The target was the RNA polymerase sigma-70 region 2 domain-containing protein from Enterobacterales, and the sequence used may represent a single domain of it. The site lay on a helical surface formed by two stretches of the chain, and the binder was a nanobody (VHH), numbered here sequentially along its chain. All structures and outcomes were computed predictions, and none was tested experimentally.

Target sequence: MTTSDVRSQLAAHLARLWRYGLILSHNRDIAEELVQSTCVRALERSAQFTPGTRIDRWLFTILHSIWISELRARHVRRGKASSKTTRTRHRRSRNE

Starting nanobody: QVQLAETGGGLVQPGGARTLSCAASESISKILLMGWYRQAPGKPRELVAEILSSGFTNYGDSLKGRFTISRDNAANTVNLQMNNLAPEDTALYYCNALLLRGDRLFEYWGQGTQVTVSS

Computed backbone of the complex, before any changes:
């Protein structure tokens, strides 16, 4: 499937993706970010999409995967600061 | 409502190089995808290159790695570097943008800039 084909399929499913993002996140701004990222990821992977596959299921899987990764990243950001710090956390300036 | 303005077209000799630029009236970091298409007389419009807001790129099959698309966020442009140009690259080159607003996609096109490769 080409990127052009994925573009049309995205347009057909955006309203459903939007509602799903709201159900997952309970937050309009996060839902907007999820849908945007889903569109980006679907377009990136357009060459991996096999004709005959359920495009809606594929898109919803992408959105859900992004949501799960976002939850994990938020947990890491909140947790990681504590693991170093007691006092030292300028590790970025030091490239290992 | 996104306005797209192409520059950089013109006459070039075979084997030459040229850079096309597309300026957008909205921040390109918020545009889902921007790209270049081309159309030679009597032929269908075809994808040349596209770049996503993530930086990911795709190219048309017939380009053989001669073309490179990139973003310049400071200039708010998407640029197409074309190398080793041949007469078959003669076409009207169009900038294209795909924008997500709410739950809808909007597609915008520039007016096109002509690239002519001739001896």
């Amino acid at each position: 499937m080409t990127t052009s084909d994925v573009r049309s399929q995205l347009a057909a499913h955006l309203a459903r993706l939007w509602r799903y993002g709201l159900i997952l996140s309970h937050n309009r701004d996060i839902a907007e970010e999820l849908v945007q990222s889903t569109c980006v990821r679907a377009l990136e992977r357009s060459a991996q999409f096999t004709p005959g596959t359920r495009i809606d299921r594929w898109l919803f899987t992408i959105l859900h995967s992004i949501w799960i990764s976002e939850l994990r990243a938020r947990h890491v950001r909140r947790g990681k600061a504590s693991s170093k710090t007691t006092r030292t956390r300028h590790r970025r300036s030091r490239n290992e | 409502q996104v306005q797209l303005a192409e520059t950089g077209g013109g006459l070039v000799q075979p084997g030459g190089a040229r850079t096309l630029s597309c300026a957008a009236s909205e921040s390109i970091s918020k545009i889902l995808l921007m790209g270049w298409y081309r159309q030679a007389p009597g032929k269908p419009r075809e994808l040349v290159a596209e770049i996503l807001s993530s930086g990911f790129t795709n190219y048309g099959d017939s380009l053989k790695g001669r073309f490179t698309i990139s973003r310049d966020n400071a200039a708010n442009t998407v640029n197409l570097q074309m190398n080793n140009l041949a007469p078959e690259d003669t076409a009207l080159y169009y900038c294209n943008a795909l924008l997500l607003r709410g739950d809808r996609l909007f597609e915008y096109w520039g007016q096109g800039t002509q690239v002519t490769v001739s001896s």

One stretch of the site ran from target Thr3 to Trp18, and the other from Glu32 to Glu44. In the starting model, the nanobody's CDR1 and CDR2 mainly faced the second stretch, while CDR3 reached across both. Each round made replacements in the working design, the best nanobody up to that point, and was judged against it.

## Round 1: Gly102Val

The Gly102Val variant was predicted to bind the target better and became the working design. Gly102, in CDR3, had made no stable contact, whereas valine rested against target Trp18. A small branched hydrocarbon suits the broad indole ring, and covering that surface probably accounted for the gain.

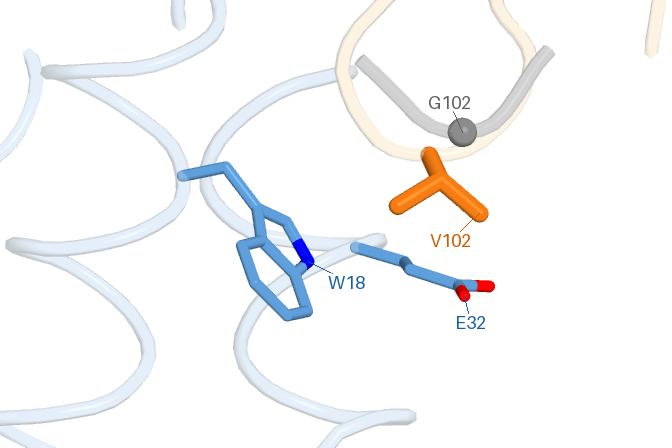
Gly102Val with target Trp18 and Glu32; in the close-ups, the old side chain is gray, the new one orange and the target's residues blue. The close-ups each come from a single predicted structure, whose polar contacts are dashed; only those that persist from model to model count as bonds in the text.

## Round 2: Leu33Ile

The nanobody bearing Leu33Ile was predicted to bind about as well as the working design, which was retained. In CDR1, Leu33 had only grazed target Thr3, Arg7 and Leu43, while isoleucine settled against Leu43. The two isomers are similarly hydrophobic, and the firmer contact brought no evident benefit.

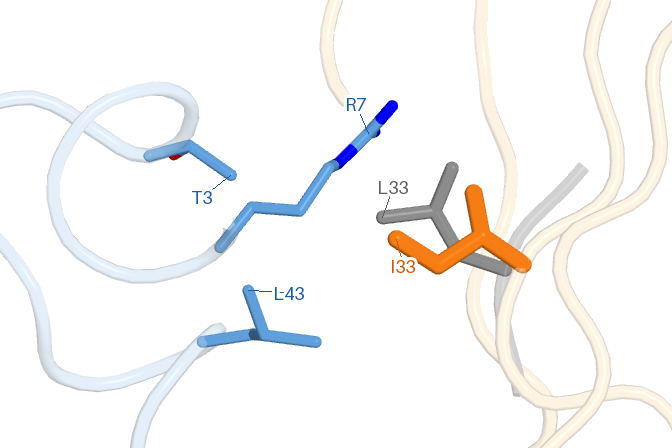
Leu33Ile with target Thr3, Arg7 and Leu43.

## Round 3: Leu52Val

The Leu52Val variant gained predicted affinity and was carried forward. In CDR2, leucine had lain against target Leu43 and Glu44, whereas the shorter valine met Val40 and Leu43, a wholly nonpolar pair that plausibly suited it better. Elsewhere, binder Leu33 came against target Arg7, and binder Glu50 lost its salt bridge to that arginine.

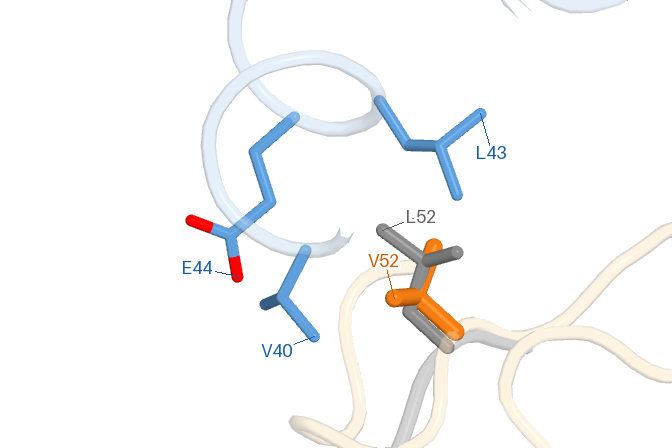
Leu52Val with target Val40, Leu43 and Glu44.

## Round 4: Glu50Leu

With Glu50Leu, predicted affinity was lowered, and the replacement was discarded. Glu50, in CDR2, had both touched and hydrogen-bonded to target Thr3. Leucine kept the contact but could not form the bond. Binder Asn58 also came against Thr3, apparently without making up for the lost polar partner.

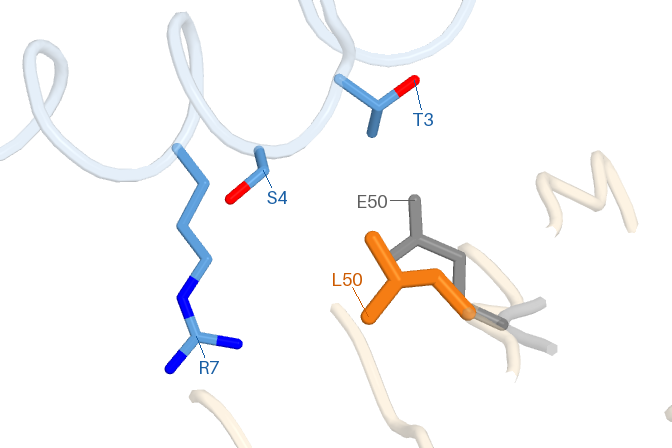
Glu50Leu with target Thr3, Ser4 and Arg7.

## Round 5: Leu32Arg

Modelled binding strength for Leu32Arg was far lower than for the working design, which stood. Leu32, in CDR1, had nestled against target Cys39, Val40 and Leu43. The variant could not be placed reliably, so its contacts were unknown, but a long, charged side chain was probably a poor match for this hydrophobic patch.

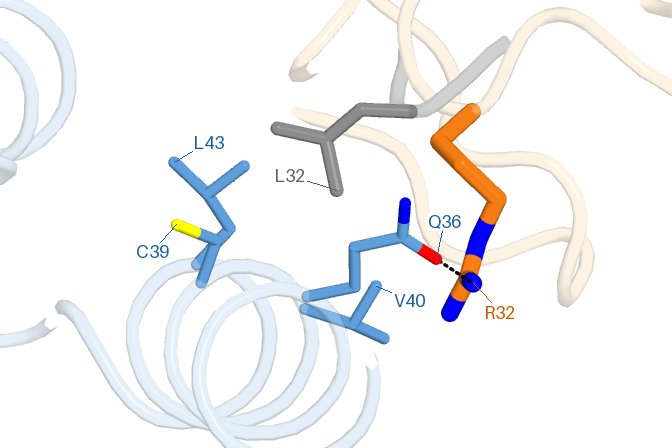
Leu32Arg with target Gln36, Cys39, Val40 and Leu43.

## Round 6: Glu107Tyr

The Glu107Tyr replacement reduced predicted affinity and was not kept. Glu107, in CDR3, had formed a salt bridge with target Arg7, which the uncharged tyrosine only brushed. Binder Glu50 regained its own bridge to Arg7, but this apparently did not compensate.

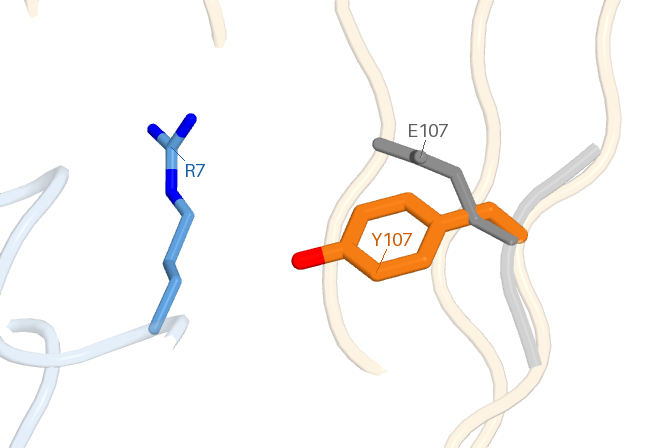
Glu107Tyr with target Arg7.

## Round 7: Ser54Gly

The Ser54Gly variant was predicted to bind less well and was dropped. The hydroxyl-bearing Ser54 of CDR2 had hydrogen-bonded to target Glu44, while glycine made only glancing contact with Val40 and Glu44. Loss of that bond was the likely cause, although glycine may also have loosened the loop.

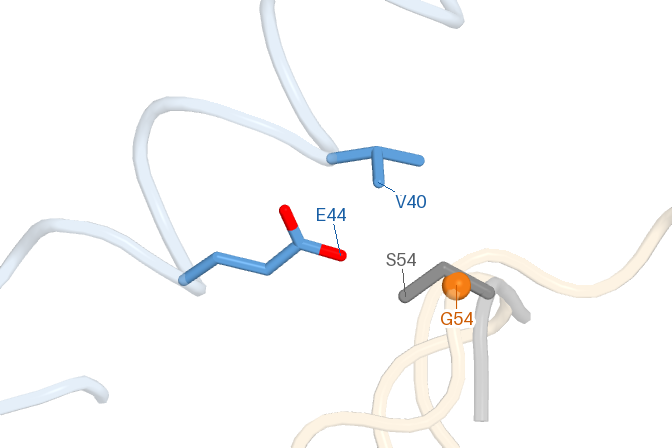
Ser54Gly with target Val40 and Glu44.

## Round 8: Leu32Asn + Val102Gly

The nanobody bearing Leu32Asn + Val102Gly was predicted to bind far worse and was set aside. Leu32 had covered target Cys39, Val40 and Leu43, and Val102 had lain against Trp18 and Glu32. No dependable binding geometry emerged for the variant. Hydrophobic side chains had been removed at two separate places, and this round could not divide the loss between them.

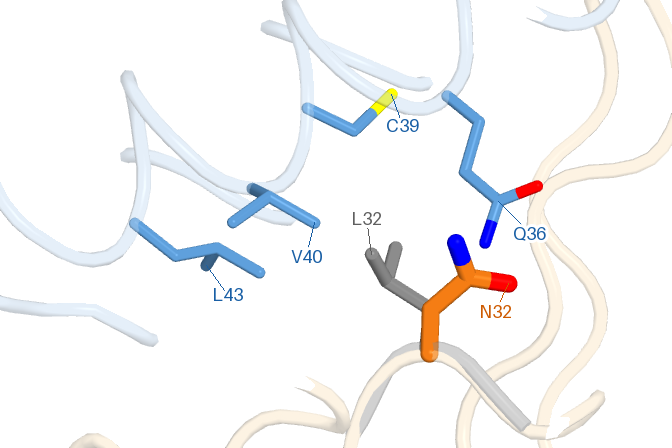
Leu32Asn, with the variant laid onto the earlier design's pose, beside target Gln36, Cys39, Val40 and Leu43.

## Round 9: Arg104Lys

The Arg104Lys variant kept about the same predicted affinity, and the working design was unchanged. At this CDR3 position, both arginine and lysine merely skimmed target Leu14. Exchanging positive side chains at the margin of the interface seemed to matter little.

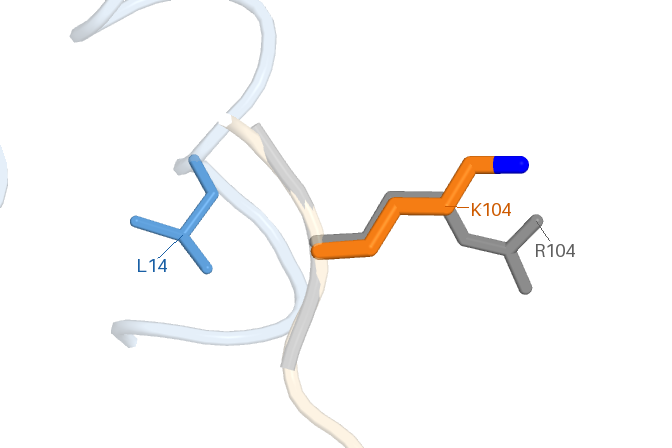
Arg104Lys with target Leu14.

## Round 10: Leu98His + Leu105Arg

With Leu98His + Leu105Arg, both in CDR3, predicted affinity fell sharply, and neither was kept. Histidine preserved the contact of Leu98 with target Arg7. Leu105 had lain across target Leu10, Ala11 and Leu14, but arginine held only Ala11, and the salt bridge to Arg7 passed from binder Glu107 to Glu50. A charge on this nonpolar surface was a plausible cause, though neither replacement was tested alone.

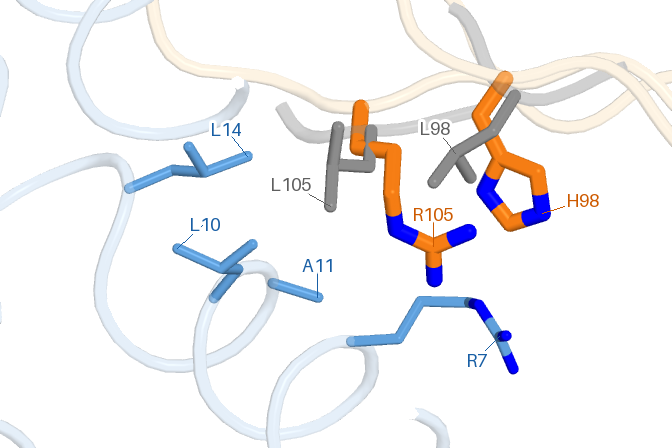
Leu98His + Leu105Arg with target Arg7, Leu10, Ala11 and Leu14.

## Round 11: Arg104Ile + Leu105Tyr

Modelled binding strength for Arg104Ile + Leu105Tyr was far lower, and the pair was discarded. Isoleucine, like Arg104, scarcely reached target Leu14. Tyr105 kept the contacts with target Ala11 and Leu14 and hydrogen-bonded to the Arg7 backbone, but lost Leu10. Binder Val52 and Leu98 also parted from target Leu43 and Arg7, respectively. Accommodating the hydroxyl may have shifted the nanobody, although an effect of Ile104 could not be excluded.

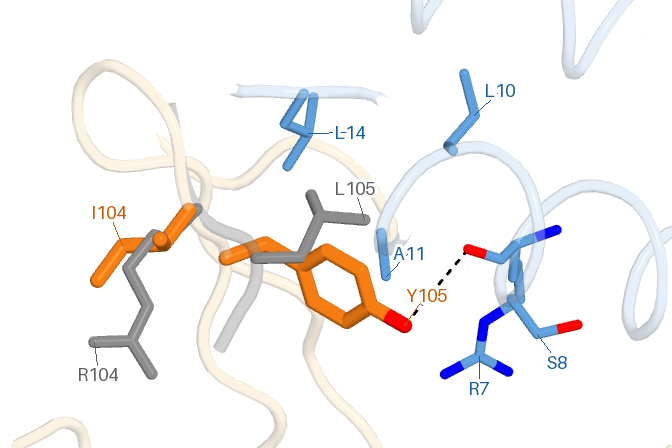
Arg104Ile + Leu105Tyr with target Arg7, Ser8, Leu10, Ala11 and Leu14.

## Round 12: Leu33Tyr + Phe56Ile

The Leu33Tyr + Phe56Ile replacements greatly reduced predicted affinity and were not adopted. Leu33 had touched target Arg7 and Leu43, whereas tyrosine retained only Leu43. In CDR2, isoleucine lay against target Glu44 as Phe56 had, and binder Val52 also reached that residue. These modest contact changes did not explain so large a loss, nor show which replacement caused it.

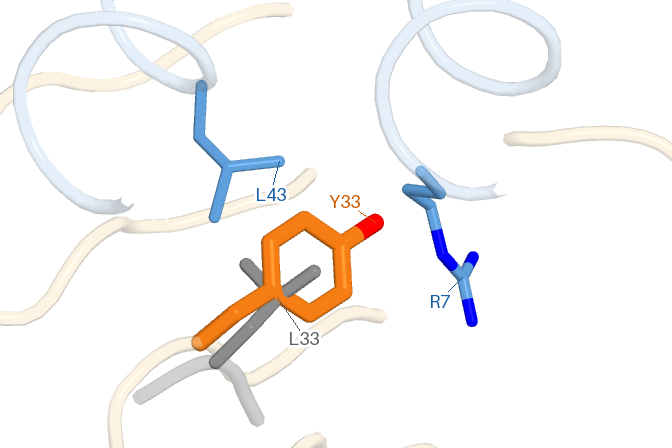
Leu33Tyr with target Arg7 and Leu43.

## Round 13: Glu50Leu + Phe56His

The Glu50Leu + Phe56His variant was predicted to bind worse and was dropped. As in round 4, Leu50 touched target Thr3 without hydrogen-bonding to it, and binder Asn58 came against Thr3. Histidine kept the contact of Phe56 with target Glu44. Glu50Leu alone had given a comparable outcome, so there was no clear sign that histidine helped or harmed.

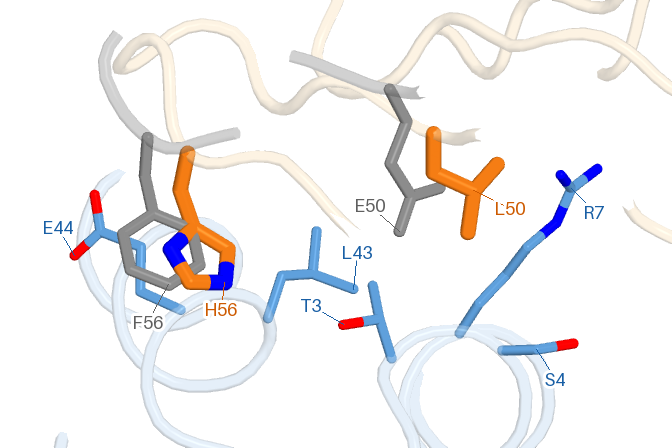
Glu50Leu + Phe56His with target Thr3, Ser4, Arg7, Leu43 and Glu44.

## Round 14: Asn58Met

The nanobody bearing Asn58Met was predicted to bind about as well as the working design, which remained in place. Asn58, in CDR2, had been in only slight contact with target Thr3, and the longer methionine rested against it. Added nonpolar contact with this small, polar residue appeared to offer little.

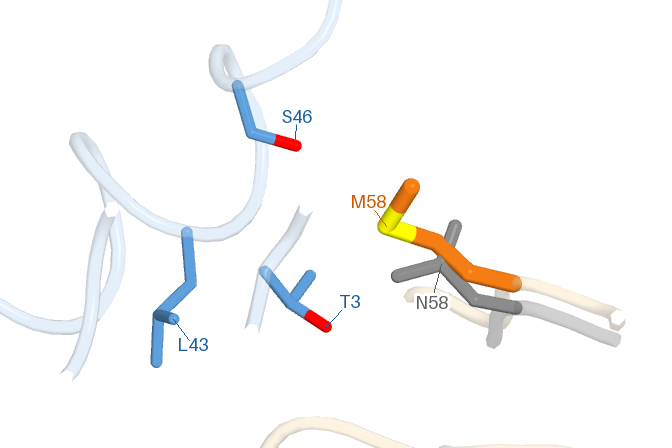
Asn58Met with target Thr3, Leu43 and Ser46.

## Round 15: Leu98Val + Leu105Asp

The Leu98Val + Leu105Asp variant lost much of its predicted affinity and was not carried forward. Leu98 had touched target Arg7, and Leu105 had covered Leu10, Ala11 and Leu14, but the variant's position on the target was uncertain. Burying a carboxylate among nonpolar residues is costly, which would agree with round 10, although position 98 had again changed as well.

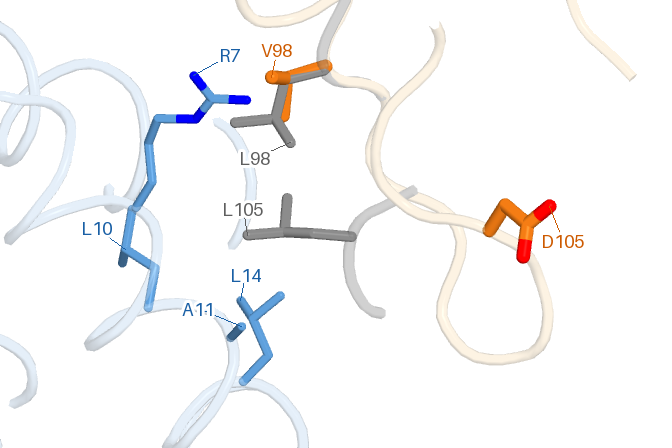
Leu98Val + Leu105Asp, with the variant laid onto the earlier design's pose, beside target Arg7, Leu10, Ala11 and Leu14.

## Round 16: Val102Gly

With Val102Gly, predicted affinity was lowered, so valine stayed. Glycine kept neither of valine's contacts, with target Trp18 and Glu32, and binder Val52 lost touch with target Leu43. This reversal supported the reading of round 1. The loss was milder than in round 8, implying that Leu32Asn had contributed there.

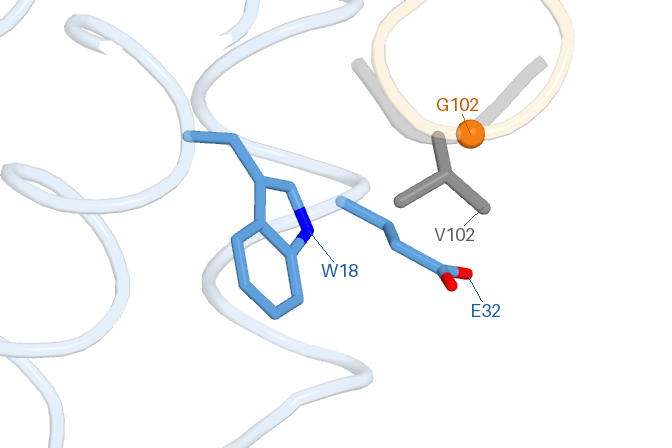
Val102Gly with target Trp18 and Glu32.

## Round 17: Leu100Tyr + Leu105Phe

Modelled binding strength for Leu100Tyr + Leu105Phe was higher, and this CDR3 variant became the working design. Tyr100 kept leucine's contacts with target Leu14, Val35 and Gln36, gave up Cys39 and added Glu32. Phe105 retained target Leu10, Ala11 and Leu14 and picked up Cys39. Binder Val102 gained a backbone hydrogen bond to target Glu32, while binder Asp103 left Trp18.

The rings probably filled the space between the helices more fully, though neither could be credited alone. Phenylalanine lacks the hydroxyl of the tyrosine tried at 105 in round 11, which may explain the contrast, but the accompanying replacements also differed.

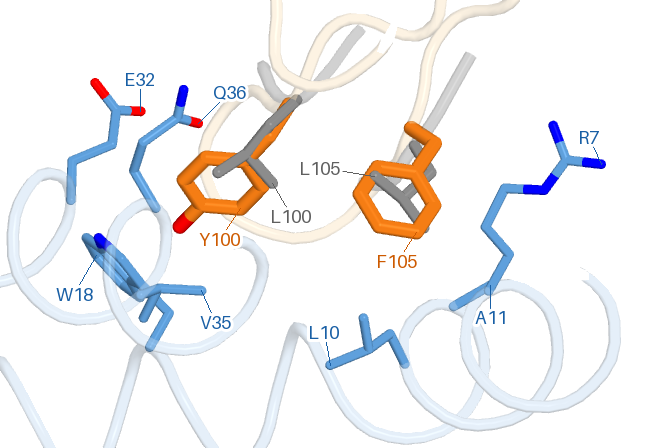
Leu100Tyr + Leu105Phe with target Arg7, Leu10, Ala11, Trp18, Glu32, Val35 and Gln36.

## Round 18: Phe56Tyr

The Phe56Tyr replacement was about neutral for predicted affinity and was not adopted. Both rings lay against target Glu44, so the added hydroxyl seemed to be tolerated. A new backbone hydrogen bond between binder Lys30 and target Gln36 brought no evident gain.

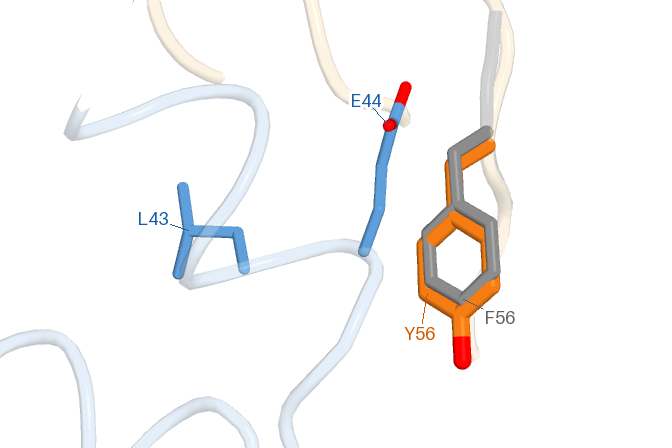
Phe56Tyr with target Leu43 and Glu44.

## Round 19: Leu33Tyr + Arg101Phe

The Leu33Tyr + Arg101Phe variant was predicted to bind far worse and was dropped. Tyrosine weakened the contact of Leu33 with target Arg7, while phenylalanine, like Arg101 in CDR3, only brushed target Glu32. Hydrogen bonds from binder Asn58 to target Thr3 and from the Val102 backbone to Glu32 disappeared. Tyr33 had now featured in two large losses, suggesting that its bulk fitted poorly, but it was never tested alone.

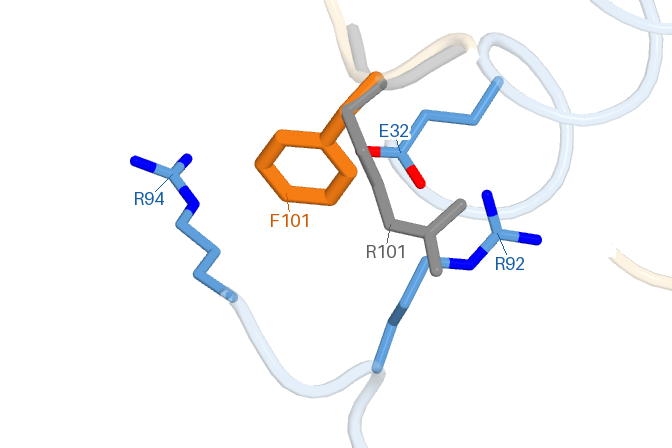
Arg101Phe, with the old binder laid onto the new pose, beside target Glu32, Arg92 and Arg94.

## The final design

The best design was that of round 17, carrying Leu52Val + Leu100Tyr + Gly102Val + Leu105Phe. It was predicted to bind far better than the starting nanobody, and its interface was modelled with confidence.

Final nanobody: QVQLAETGGGLVQPGGARTLSCAASESISKILLMGWYRQAPGKPRELVAEIVSSGFTNYGDSLKGRFTISRDNAANTVNLQMNNLAPEDTALYYCNALLYRVDRFFEYWGQGTQVTVSS

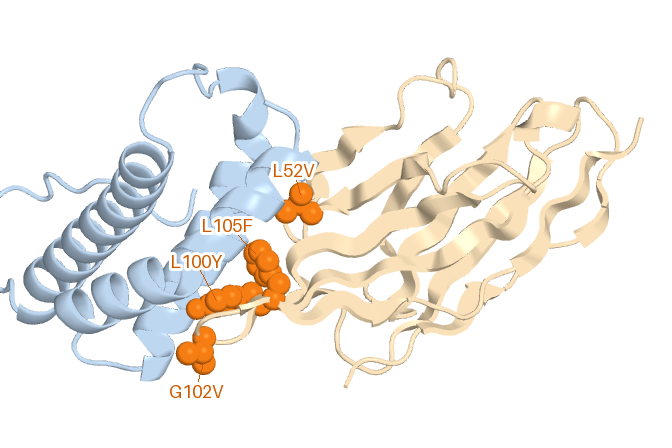
The final complex, with the target pale blue, the binder pale orange and the side chains that differ from the start shown as orange spheres.

## What the predictions favored

The predictions favored hydrophobic coverage of both helical stretches. Binder Leu32 and the compact Val52 covered the patch around target Val40 and Leu43. Tyr100 and Phe105, favored as a pair, spanned the surface from target Leu10, Ala11 and Leu14 to Val35 and Cys39, and Val102 provided a small nonpolar partner for Trp18.

Around this core, the predictions favored keeping polar partners: binder Glu50 for target Thr3 and Ser54 for Glu44. Glu107 was also preferred to tyrosine, although its salt bridge to target Arg7 was not evident in the final model, where framework Tyr37 hydrogen-bonded to Arg7 and Leu33 and Leu98 lay against it. Isoleucine at 33, tyrosine at 56, methionine at 58 and lysine at 104 were tolerated without benefit.

The predictions argued against charged or polar side chains at binder position 32, glycine at 54 or 102, and leucine at 50. On the weaker evidence of paired replacements, they also disfavored charged residues or tyrosine at 105, and tyrosine at 33.